# Redesigning a nanobody against an actinomycete DUF86 protein

The target, a DUF86 domain-containing protein from Actinomycetes: MTDDARVSRVLDDVKQFARTAERIVGRGREAFVDPDDDIVRRAGRSVIIDVSAAVDRLPDDFRARFPDVPWRDIRDTRNYVAHQYDGVRDDLIWSTLTSHLPALVRRLCDS

The starting nanobody: EVQLVESGGGVVQPGGSLRLSCVASRILWGPLTMAWYRQTPGNQRDWLATITIGGSTNYADSVKGRFTVSRDNAKNTVYLQMNSLRPEDTALYYCRDLYSDYWGQGTLVTVSS

Co-folded model of the target and the binder:
Amino acid sequence: MTDDARVSRVLDDVKQFARTAERIVGRGREAFVDPDDDIVRRAGRSVIIDVSAAVDRLPDDFRARFPDVPWRDIRDTRNYVAHQYDGVRDDLIWSTLTSHLPALVRRLCDS
Amino acid sequence: EVQLVESGGGVVQPGGSLRLSCVASRILWGPLTMAWYRQTPGNQRDWLATITIGGSTNYADSVKGRFTVSRDNAKNTVYLQMNSLRPEDTALYYCRDLYSDYWGQGTLVTVSS
């Protein structure tokens, strides 16, 4: 697989994960933080993990074109969300799904 | 593009305290490992403290016990509480995502009698 084909495939995957995130957050903030039902939160965390794994497959020279993207933090986020700690992390995941993931997709795909 | 804005610097007497703030905007990812640095004229930027995505902290020996880093994830803000300030703490203070090359303009802290 060529680097251009790999980039194209990864970006398609990330766009699909962002569409899934829209459906998840569309259930609303109250559903996301529900202390008695964690299904929406777990789905949101899964999308974060999927995005993190996908961008890790991008070639180094592609990532170097986007020095404003925090590539290392995106990669490291998998370990963070996998351990599922207190509600402070839920606010980070929510803002990432609602605001930052769409902005990341635009940055990588519309440039 | 990502913007980091430090604030809270000023002039303070030795032994005094200041609290610095760092607000990140136009960020492309929420869970960030954030760090504080400082720089005196003619020198490299020195690392001071790191706060991980999960909130764990680590400090340079020169500030350990005097400085405390914290974060408010809902506001995309990181803080540096500086206590027991000394004249050698006079510097331009910066925050950043630890793993990126983007820096703010910094906020000046002057410790003098």

The site is mostly helical, with a loop from target Pro67 to Pro70. The binder's CDR1 sets Trp29 among target Pro70, Ile74, Thr96 and Leu104, CDR2 meets Tyr80, and CDR3 lies near Asp68, Arg72 and Asp73. Numbering runs sequentially along each chain, not by an antibody scheme, and every change is to the binder. All structures, and all judgments of whether binding rises or falls, are computed rather than measured.

## Trial 1

Following leucine 28 to tryptophan, proline 31 to leucine and tyrosine 99 to asparagine, predicted binding falls sharply. The original residues touched target Val69 and Leu104, Thr77 and Leu92, and Arg72, respectively. The variant has no reliable placement, so I can only suggest that the bulky indole and the missing proline disturb CDR1.

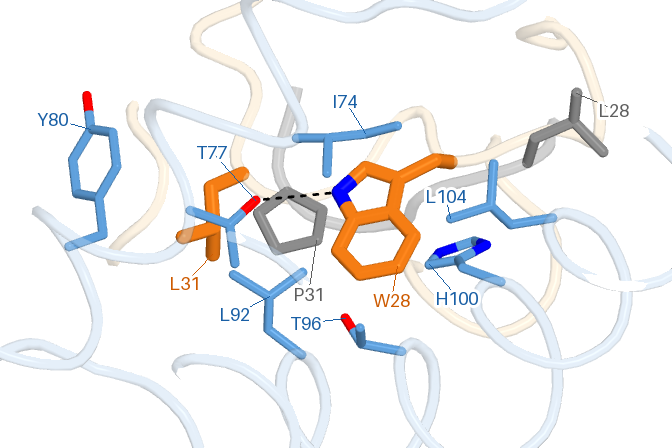
Leucine 28 to tryptophan and proline 31 to leucine near target Thr77, Leu92 and Leu104, with old side chains gray, new ones orange and target residues blue. The close-ups each come from a single predicted structure, whose polar contacts are dashed; only those that persist from model to model count as bonds in the text.

## Trial 2

Against the best design so far, proline 31 to arginine, glycine 54 to valine, aspartate 97 to tryptophan and tyrosine 102 to methionine greatly lower predicted affinity. Removing Asp97 should ease repulsion from target Asp73, but arginine puts a charge where proline met Leu92. With no trustworthy complex, the causes remain tangled.

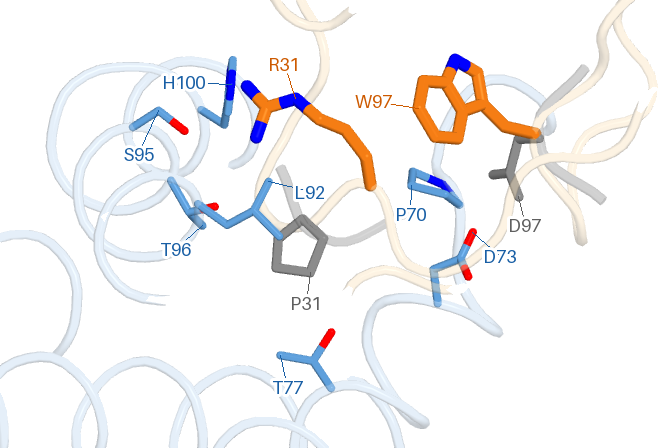
Proline 31 to arginine and aspartate 97 to tryptophan, overlaid on the earlier pose, with target Asp73, Thr77 and Leu92.

## Trial 3

Leucine 28 to valine, glycine 30 to isoleucine and tyrosine 99 to threonine yield a tighter predicted binder. Valine keeps the nonpolar contacts with target Val69, Ala103 and Leu104. Ile30 trades glycine's backbone hydrogen bond to Thr96 for contact with target His100, and Thr99 forms a backbone hydrogen bond with Arg72. Binder Leu32 gains one with Asp73, while Ile27 loses its own with His100. The loops appear to reseat together, and all three changes carry forward.

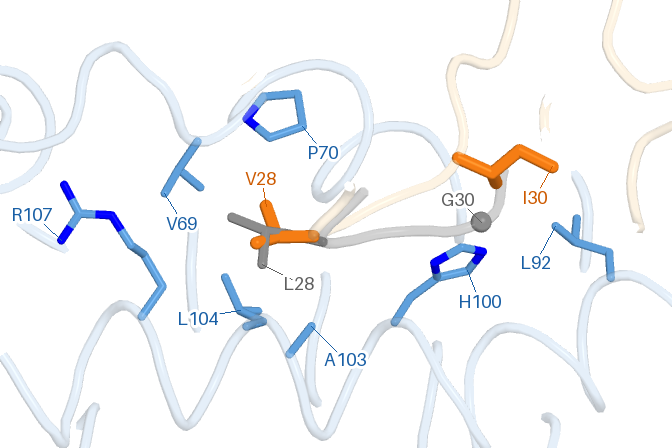
Leucine 28 to valine and glycine 30 to isoleucine, with target Val69, His100 and Leu104.

## Trial 4

Checked in silico, valine 28 to tryptophan, isoleucine 30 to lysine, threonine 52 to isoleucine and threonine 99 to asparagine look like a major downgrade. Val28 sat against target Ala103 and Leu104, Ile30 against His100 and Thr99 against Arg72. No dependable pose replaces these contacts. Trp28 and Asn99 also featured in trial 1, making both suspects.

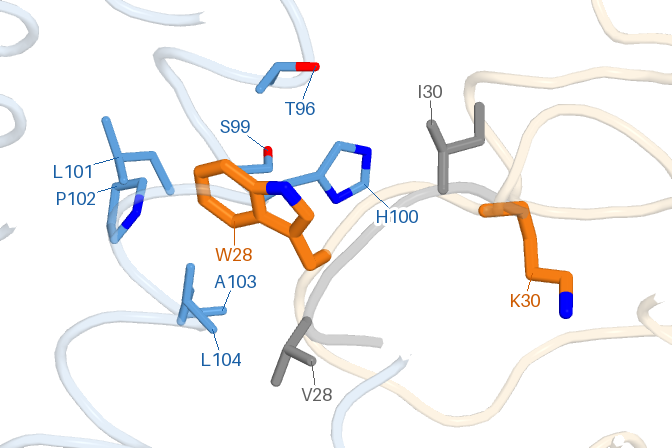
Valine 28 to tryptophan and isoleucine 30 to lysine, overlaid on the earlier pose, with target His100, Ala103 and Leu104.

## Trial 5

After valine 28 to isoleucine, isoleucine 30 to proline and leucine 32 to phenylalanine, modelled binding is much weaker. Ile28 reaches further, to target Asp68 and Arg107, and Pro30 still touches His100. However, Phe32 stops packing against Asp73, and binder Tyr102 lets go of Val69 and Pro70. Perhaps the reshaped CDR1 pulls CDR3 out of register.

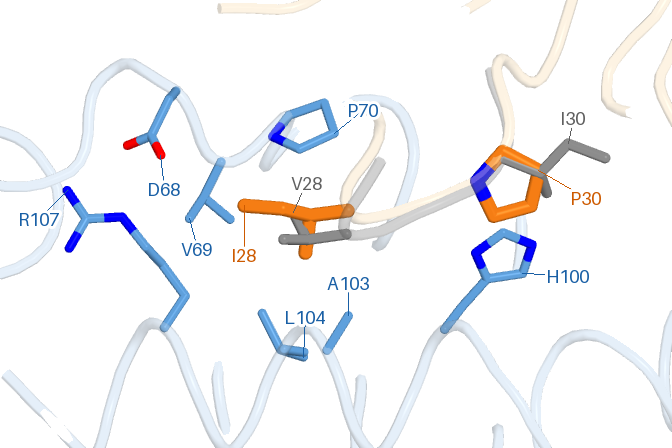
Valine 28 to isoleucine and isoleucine 30 to proline, with target Asp68, His100 and Arg107.

## Trial 6

Relative to the best design so far, tryptophan 29 to valine and serine 100 to tryptophan cut predicted affinity heavily. Trp29 lay among target Val51, Pro70, Ile74 and Leu104 and hydrogen-bonded to Thr77, while Ser100 bonded to Asp73. The new pose is uncertain, but valine probably leaves a cavity and Trp100 may crowd a small polar site.

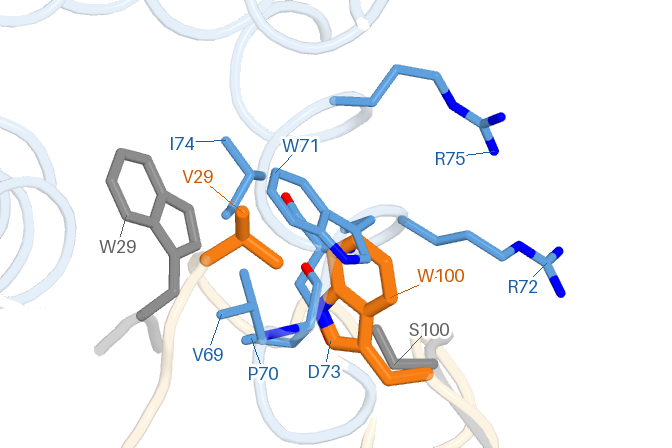
Tryptophan 29 to valine and serine 100 to tryptophan, overlaid on the earlier pose, with target Pro70, Asp73 and Ile74.

## Trial 7

Serine 100 to histidine and tyrosine 102 to glutamine give a far looser predicted binder. Serine bonded to both the backbone and side chain of target Asp73. Tyrosine rested on Pro70 and bonded to the backbone of Pro67 and Val69. No convincing complex emerges; presumably polarity alone cannot replace serine's compactness or tyrosine's ring.

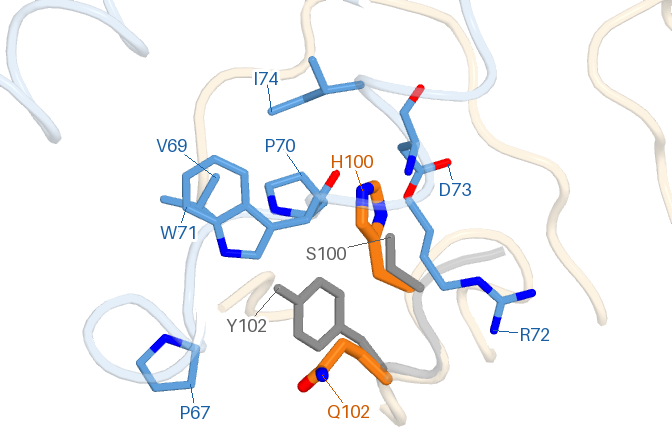
Serine 100 to histidine and tyrosine 102 to glutamine, overlaid on the earlier pose, with target Pro67, Pro70 and Asp73.

## Trial 8

In the calculations, valine 28 to phenylalanine and aspartate 97 to tyrosine are a step down. Tyr97 replaces repulsion from target Asp73 with a hydrogen bond, and Phe28 exchanges Val69 for Asp68 and Arg107. Yet binder Trp29, Thr99 and Ser100 lose touch with target His100, Arg72 and Pro70, respectively, so the larger rings may displace their neighbours.

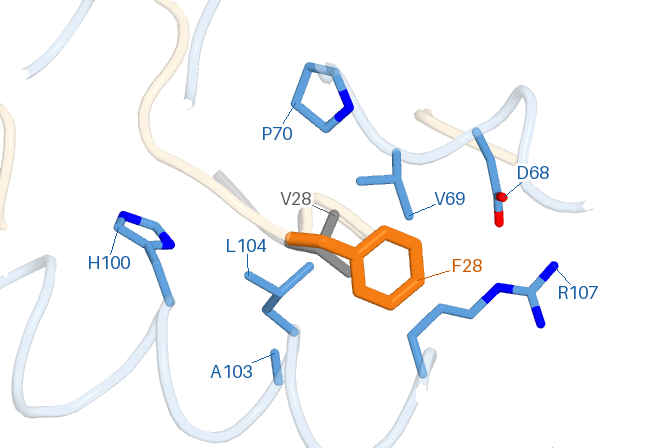
Valine 28 to phenylalanine, with target Asp68, Val69 and Arg107.

## Trial 9

Following valine 28 to methionine and tryptophan 29 to tyrosine, predicted binding drops steeply, and the binder finds no settled position. Tyrosine is aromatic, but probably cannot reproduce the indole's fit between target Ile74 and Leu104 along with its bond to Thr77. The longer, flexible Met28 may contribute too.

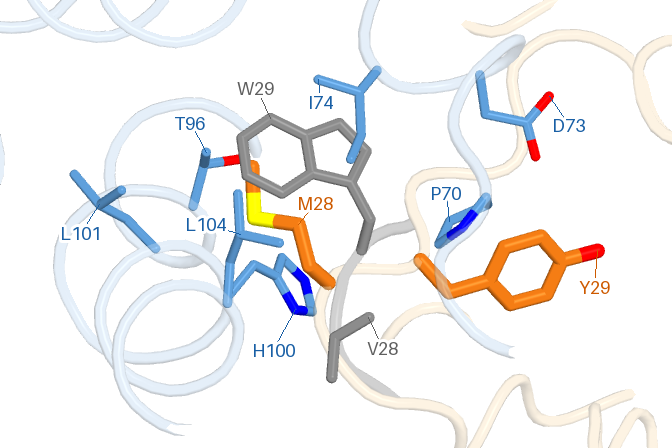
Tryptophan 29 to tyrosine and valine 28 to methionine, with target Pro70, Ile74 and Leu104.

## Trial 10

Against the best design so far, proline 31 to threonine and aspartate 97 to lysine strongly reduce computed affinity. Lysine ought to complement target Asp73, which Pro31 only grazed, so the old contacts explain little, and the new pose is unreliable. Every variant replacing Pro31 has fared this way, hinting that it shapes CDR1.

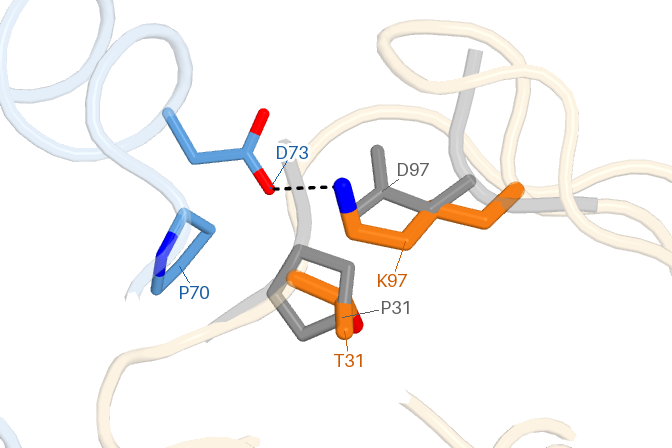
Aspartate 97 to lysine and proline 31 to threonine, with target Pro70 and Asp73.

## Trial 11

Threonine 52 to glutamate and glycine 54 to aspartate make a stronger predicted binder. Glycine only brushed target Val88, whereas Asp54 has a side chain to lay against Tyr80. Glu52, like threonine, makes no lasting contact. Further away, binder Val28 gains a main-chain hydrogen bond with Asp68 and Ile27 meets Pro70, suggesting a small overall shift. Both changes are kept.

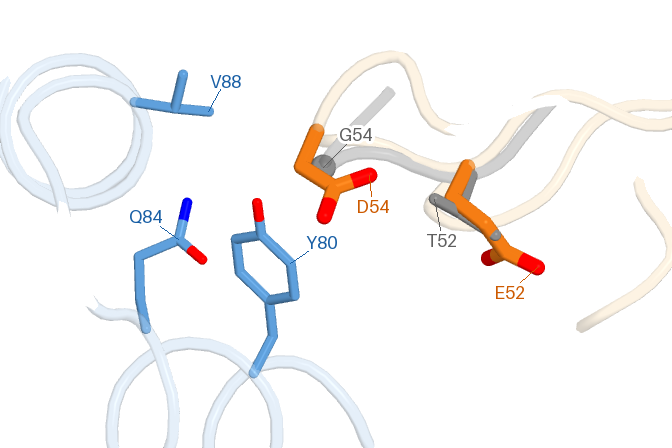
Glycine 54 to aspartate and threonine 52 to glutamate, with target Tyr80, Gln84 and Val88.

## Trial 12

Modelled together, leucine 32 to phenylalanine, aspartate 97 to tyrosine and tyrosine 102 to glutamate look like a severe setback. Leu32 lay against target Asp73 and Asp76, and Tyr102 held the Pro67 to Pro70 loop. Glutamate cannot donate tyrosine's hydrogen bonds and might be repelled by Asp68, though no credible pose is available to show this.

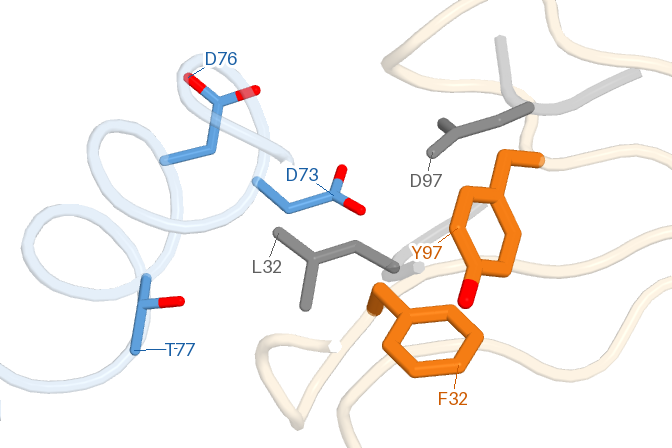
Leucine 32 to phenylalanine and aspartate 97 to tyrosine, with target Asp73, Asp76 and Thr77.

## Trial 13

After threonine 33 to lysine, isoleucine 53 to valine, serine 56 to proline and asparagine 58 to glutamate, predicted binding is enhanced. Val53 preserves contact with target Tyr80 and Leu92, Lys33 only skims Asp73 and Tyr80, and positions 56 and 58 still have no steady partner. The benefit seems indirect: binder Glu52 now meets Tyr80, and Asp54 forms a salt bridge with target Arg89. All four changes carry forward.

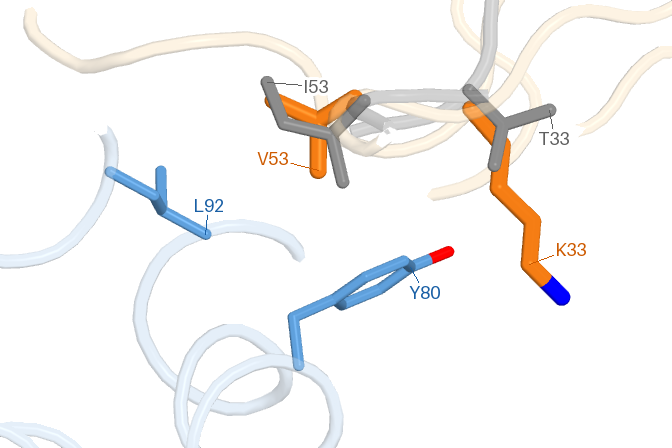
Isoleucine 53 to valine and threonine 33 to lysine, with target Tyr80 and Leu92.

## Trial 14

Compared with the best design so far, aspartate 54 to asparagine and serine 100 to glycine lower predicted affinity. The neutral amide stays on target Tyr80 but loses the Arg89 salt bridge. Glycine gives up serine's bonds to Asp73, and binder Tyr102 loses its bonds to Pro67 and Val69. Either change could account for the decline.

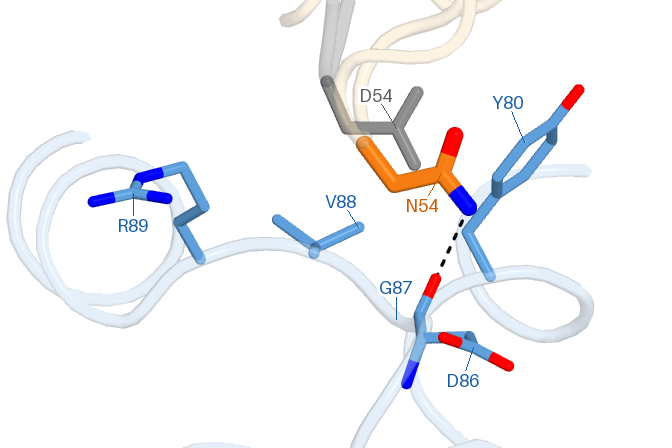
Aspartate 54 to asparagine, with target Tyr80, Val88 and Arg89.

## Trial 15

Isoleucine 30 to tryptophan, leucine 32 to phenylalanine and tyrosine 102 to serine yield a much weaker predicted binder, with no well-defined placement. The rings may be too bulky where aliphatic chains met target His100 and the Asp73 to Tyr80 helix. Serine is probably too short to stand in for tyrosine at Pro67 and Val69.

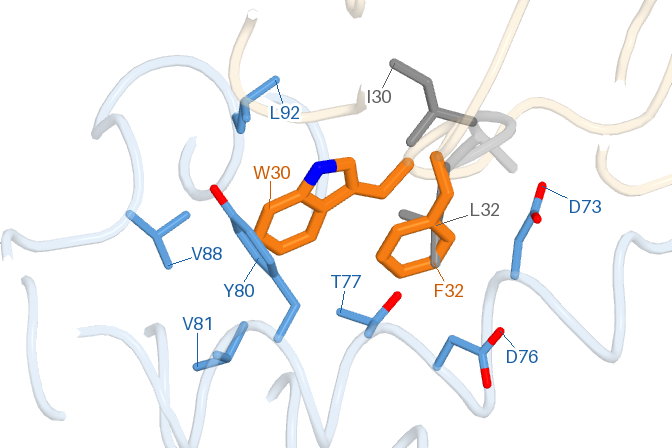
Isoleucine 30 to tryptophan and leucine 32 to phenylalanine, with target Asp76, Thr77 and Tyr80.

## Trial 16

Computationally, valine 28 to leucine and aspartate 97 to asparagine are a downgrade. Leucine adds contact with target Asp68, and Asn97 hydrogen-bonds to Asp73. Binder Arg26 now pairs with Asp68 but approaches the like-charged Arg107. Meanwhile binder Ile30, Glu52 and Asp54 lose packing against His100, Tyr80 and Arg89, respectively, which may outweigh the local gains.

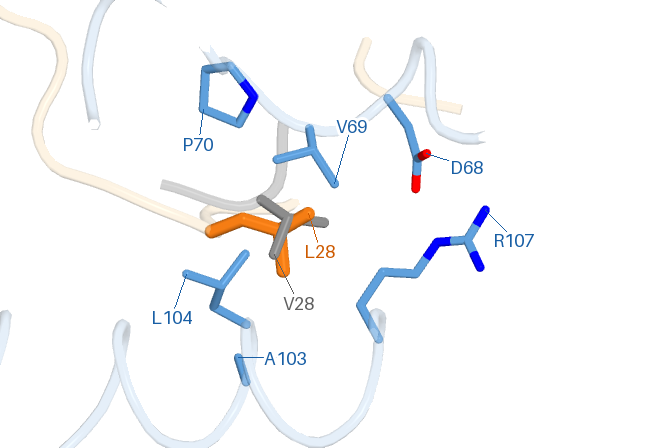
Valine 28 to leucine, with target Asp68, Val69 and Arg107.

## Trial 17

Following isoleucine 27 to methionine, leucine 32 to tyrosine, serine 100 to phenylalanine and tyrosine 102 to aspartate, predicted binding is greatly reduced. The original residues all touched target Pro70 or Asp73, and the variant cannot be placed with confidence. Oversized rings beside Asp73 and the missing Tyr102 hydroxyl are plausible causes.

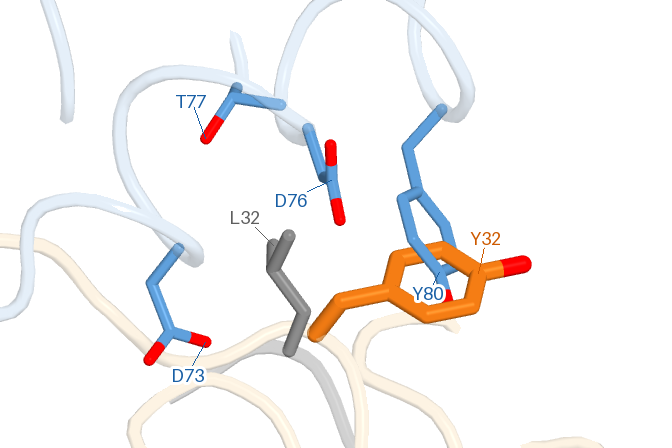
Leucine 32 to tyrosine, overlaid on the earlier pose, with target Asp73, Asp76 and Tyr80.

## Trial 18

With the best design so far as baseline, leucine 32 to valine and glutamate 52 to aspartate weaken predicted affinity. Asp52 retains glutamate's hydrogen bond and packing with target Tyr80. Val32 keeps the backbone bond to Asp73 but no longer reaches Thr77, suggesting that leucine's length suits this helix better.

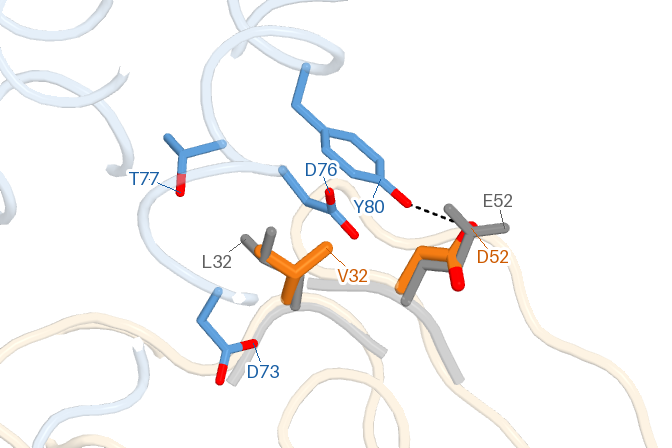
Leucine 32 to valine and glutamate 52 to aspartate, with target Asp73, Thr77 and Tyr80.

## Trial 19

Serine 100 to valine and tyrosine 102 to asparagine produce a looser predicted binder. Valine still touches target Pro70 but has no hydroxyl to offer Asp73, and Asn102 loses tyrosine's hold on the target loop. A new bond from binder Thr99 to Asp73 apparently cannot compensate.

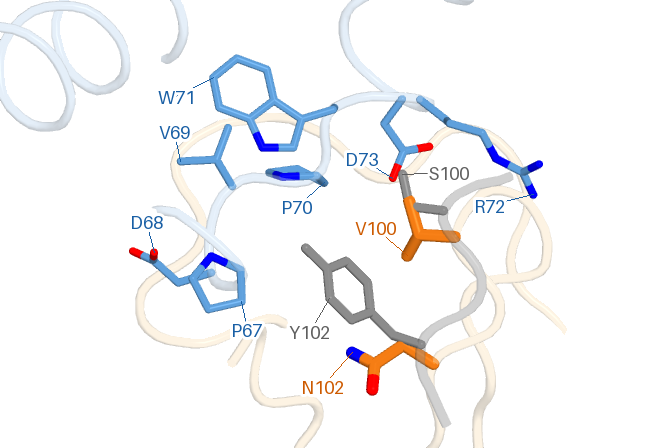
Serine 100 to valine and tyrosine 102 to asparagine, with target Pro67, Pro70 and Asp73.

## The final design

The best design overall comes from trial 13 and includes the changes from trials 3 and 11. It is predicted to bind far better than the start, through a confidently modelled interface.

Its sequence: EVQLVESGGGVVQPGGSLRLSCVASRIVWIPLKMAWYRQTPGNQRDWLATIEVDGPTEYADSVKGRFTVSRDNAKNTVYLQMNSLRPEDTALYYCRDLTSDYWGQGTLVTVSS

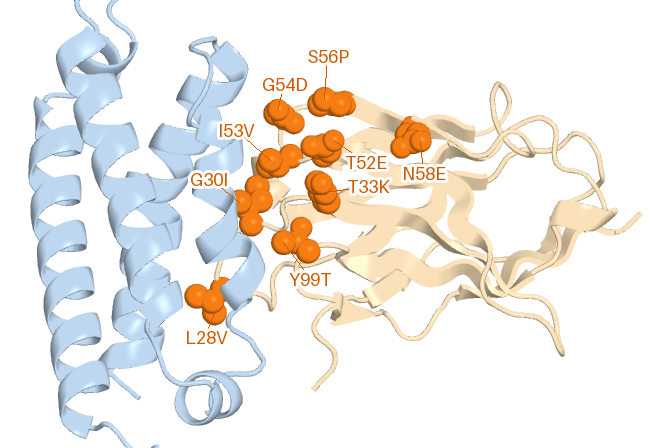
The whole final complex, target pale blue and binder pale orange, with side chains that differ from the start as orange spheres.

## What this target wants

No change was tried alone, so these preferences are inferred from combinations.

In CDR1, the predictions favor Trp29 as the anchor, lying among target Pro70, Ile74 and Leu104 and bonded to Thr77. Around it they favor aliphatic side chains: a compact Val28 by target Val69 and Ala103, Ile30 on His100, and Leu32 along the Asp73 to Tyr80 helix, with Pro31 retained.

In CDR2, they favor Glu52, Val53 and Asp54 around target Tyr80, with the negative charge at 54 facing Arg89. In CDR3, they favor Thr99 beside target Arg72, a small hydroxyl at 100 for Asp73, and Tyr102 to cover Pro70 and bond to the neighbouring backbone.

They disfavor aromatic rings at binder positions 28, 32 and 100, and replacement of Trp29, Pro31 or Tyr102. Even binder Asp97 is best left, despite its like charge beside target Asp73: no variant replacing it improved predicted binding.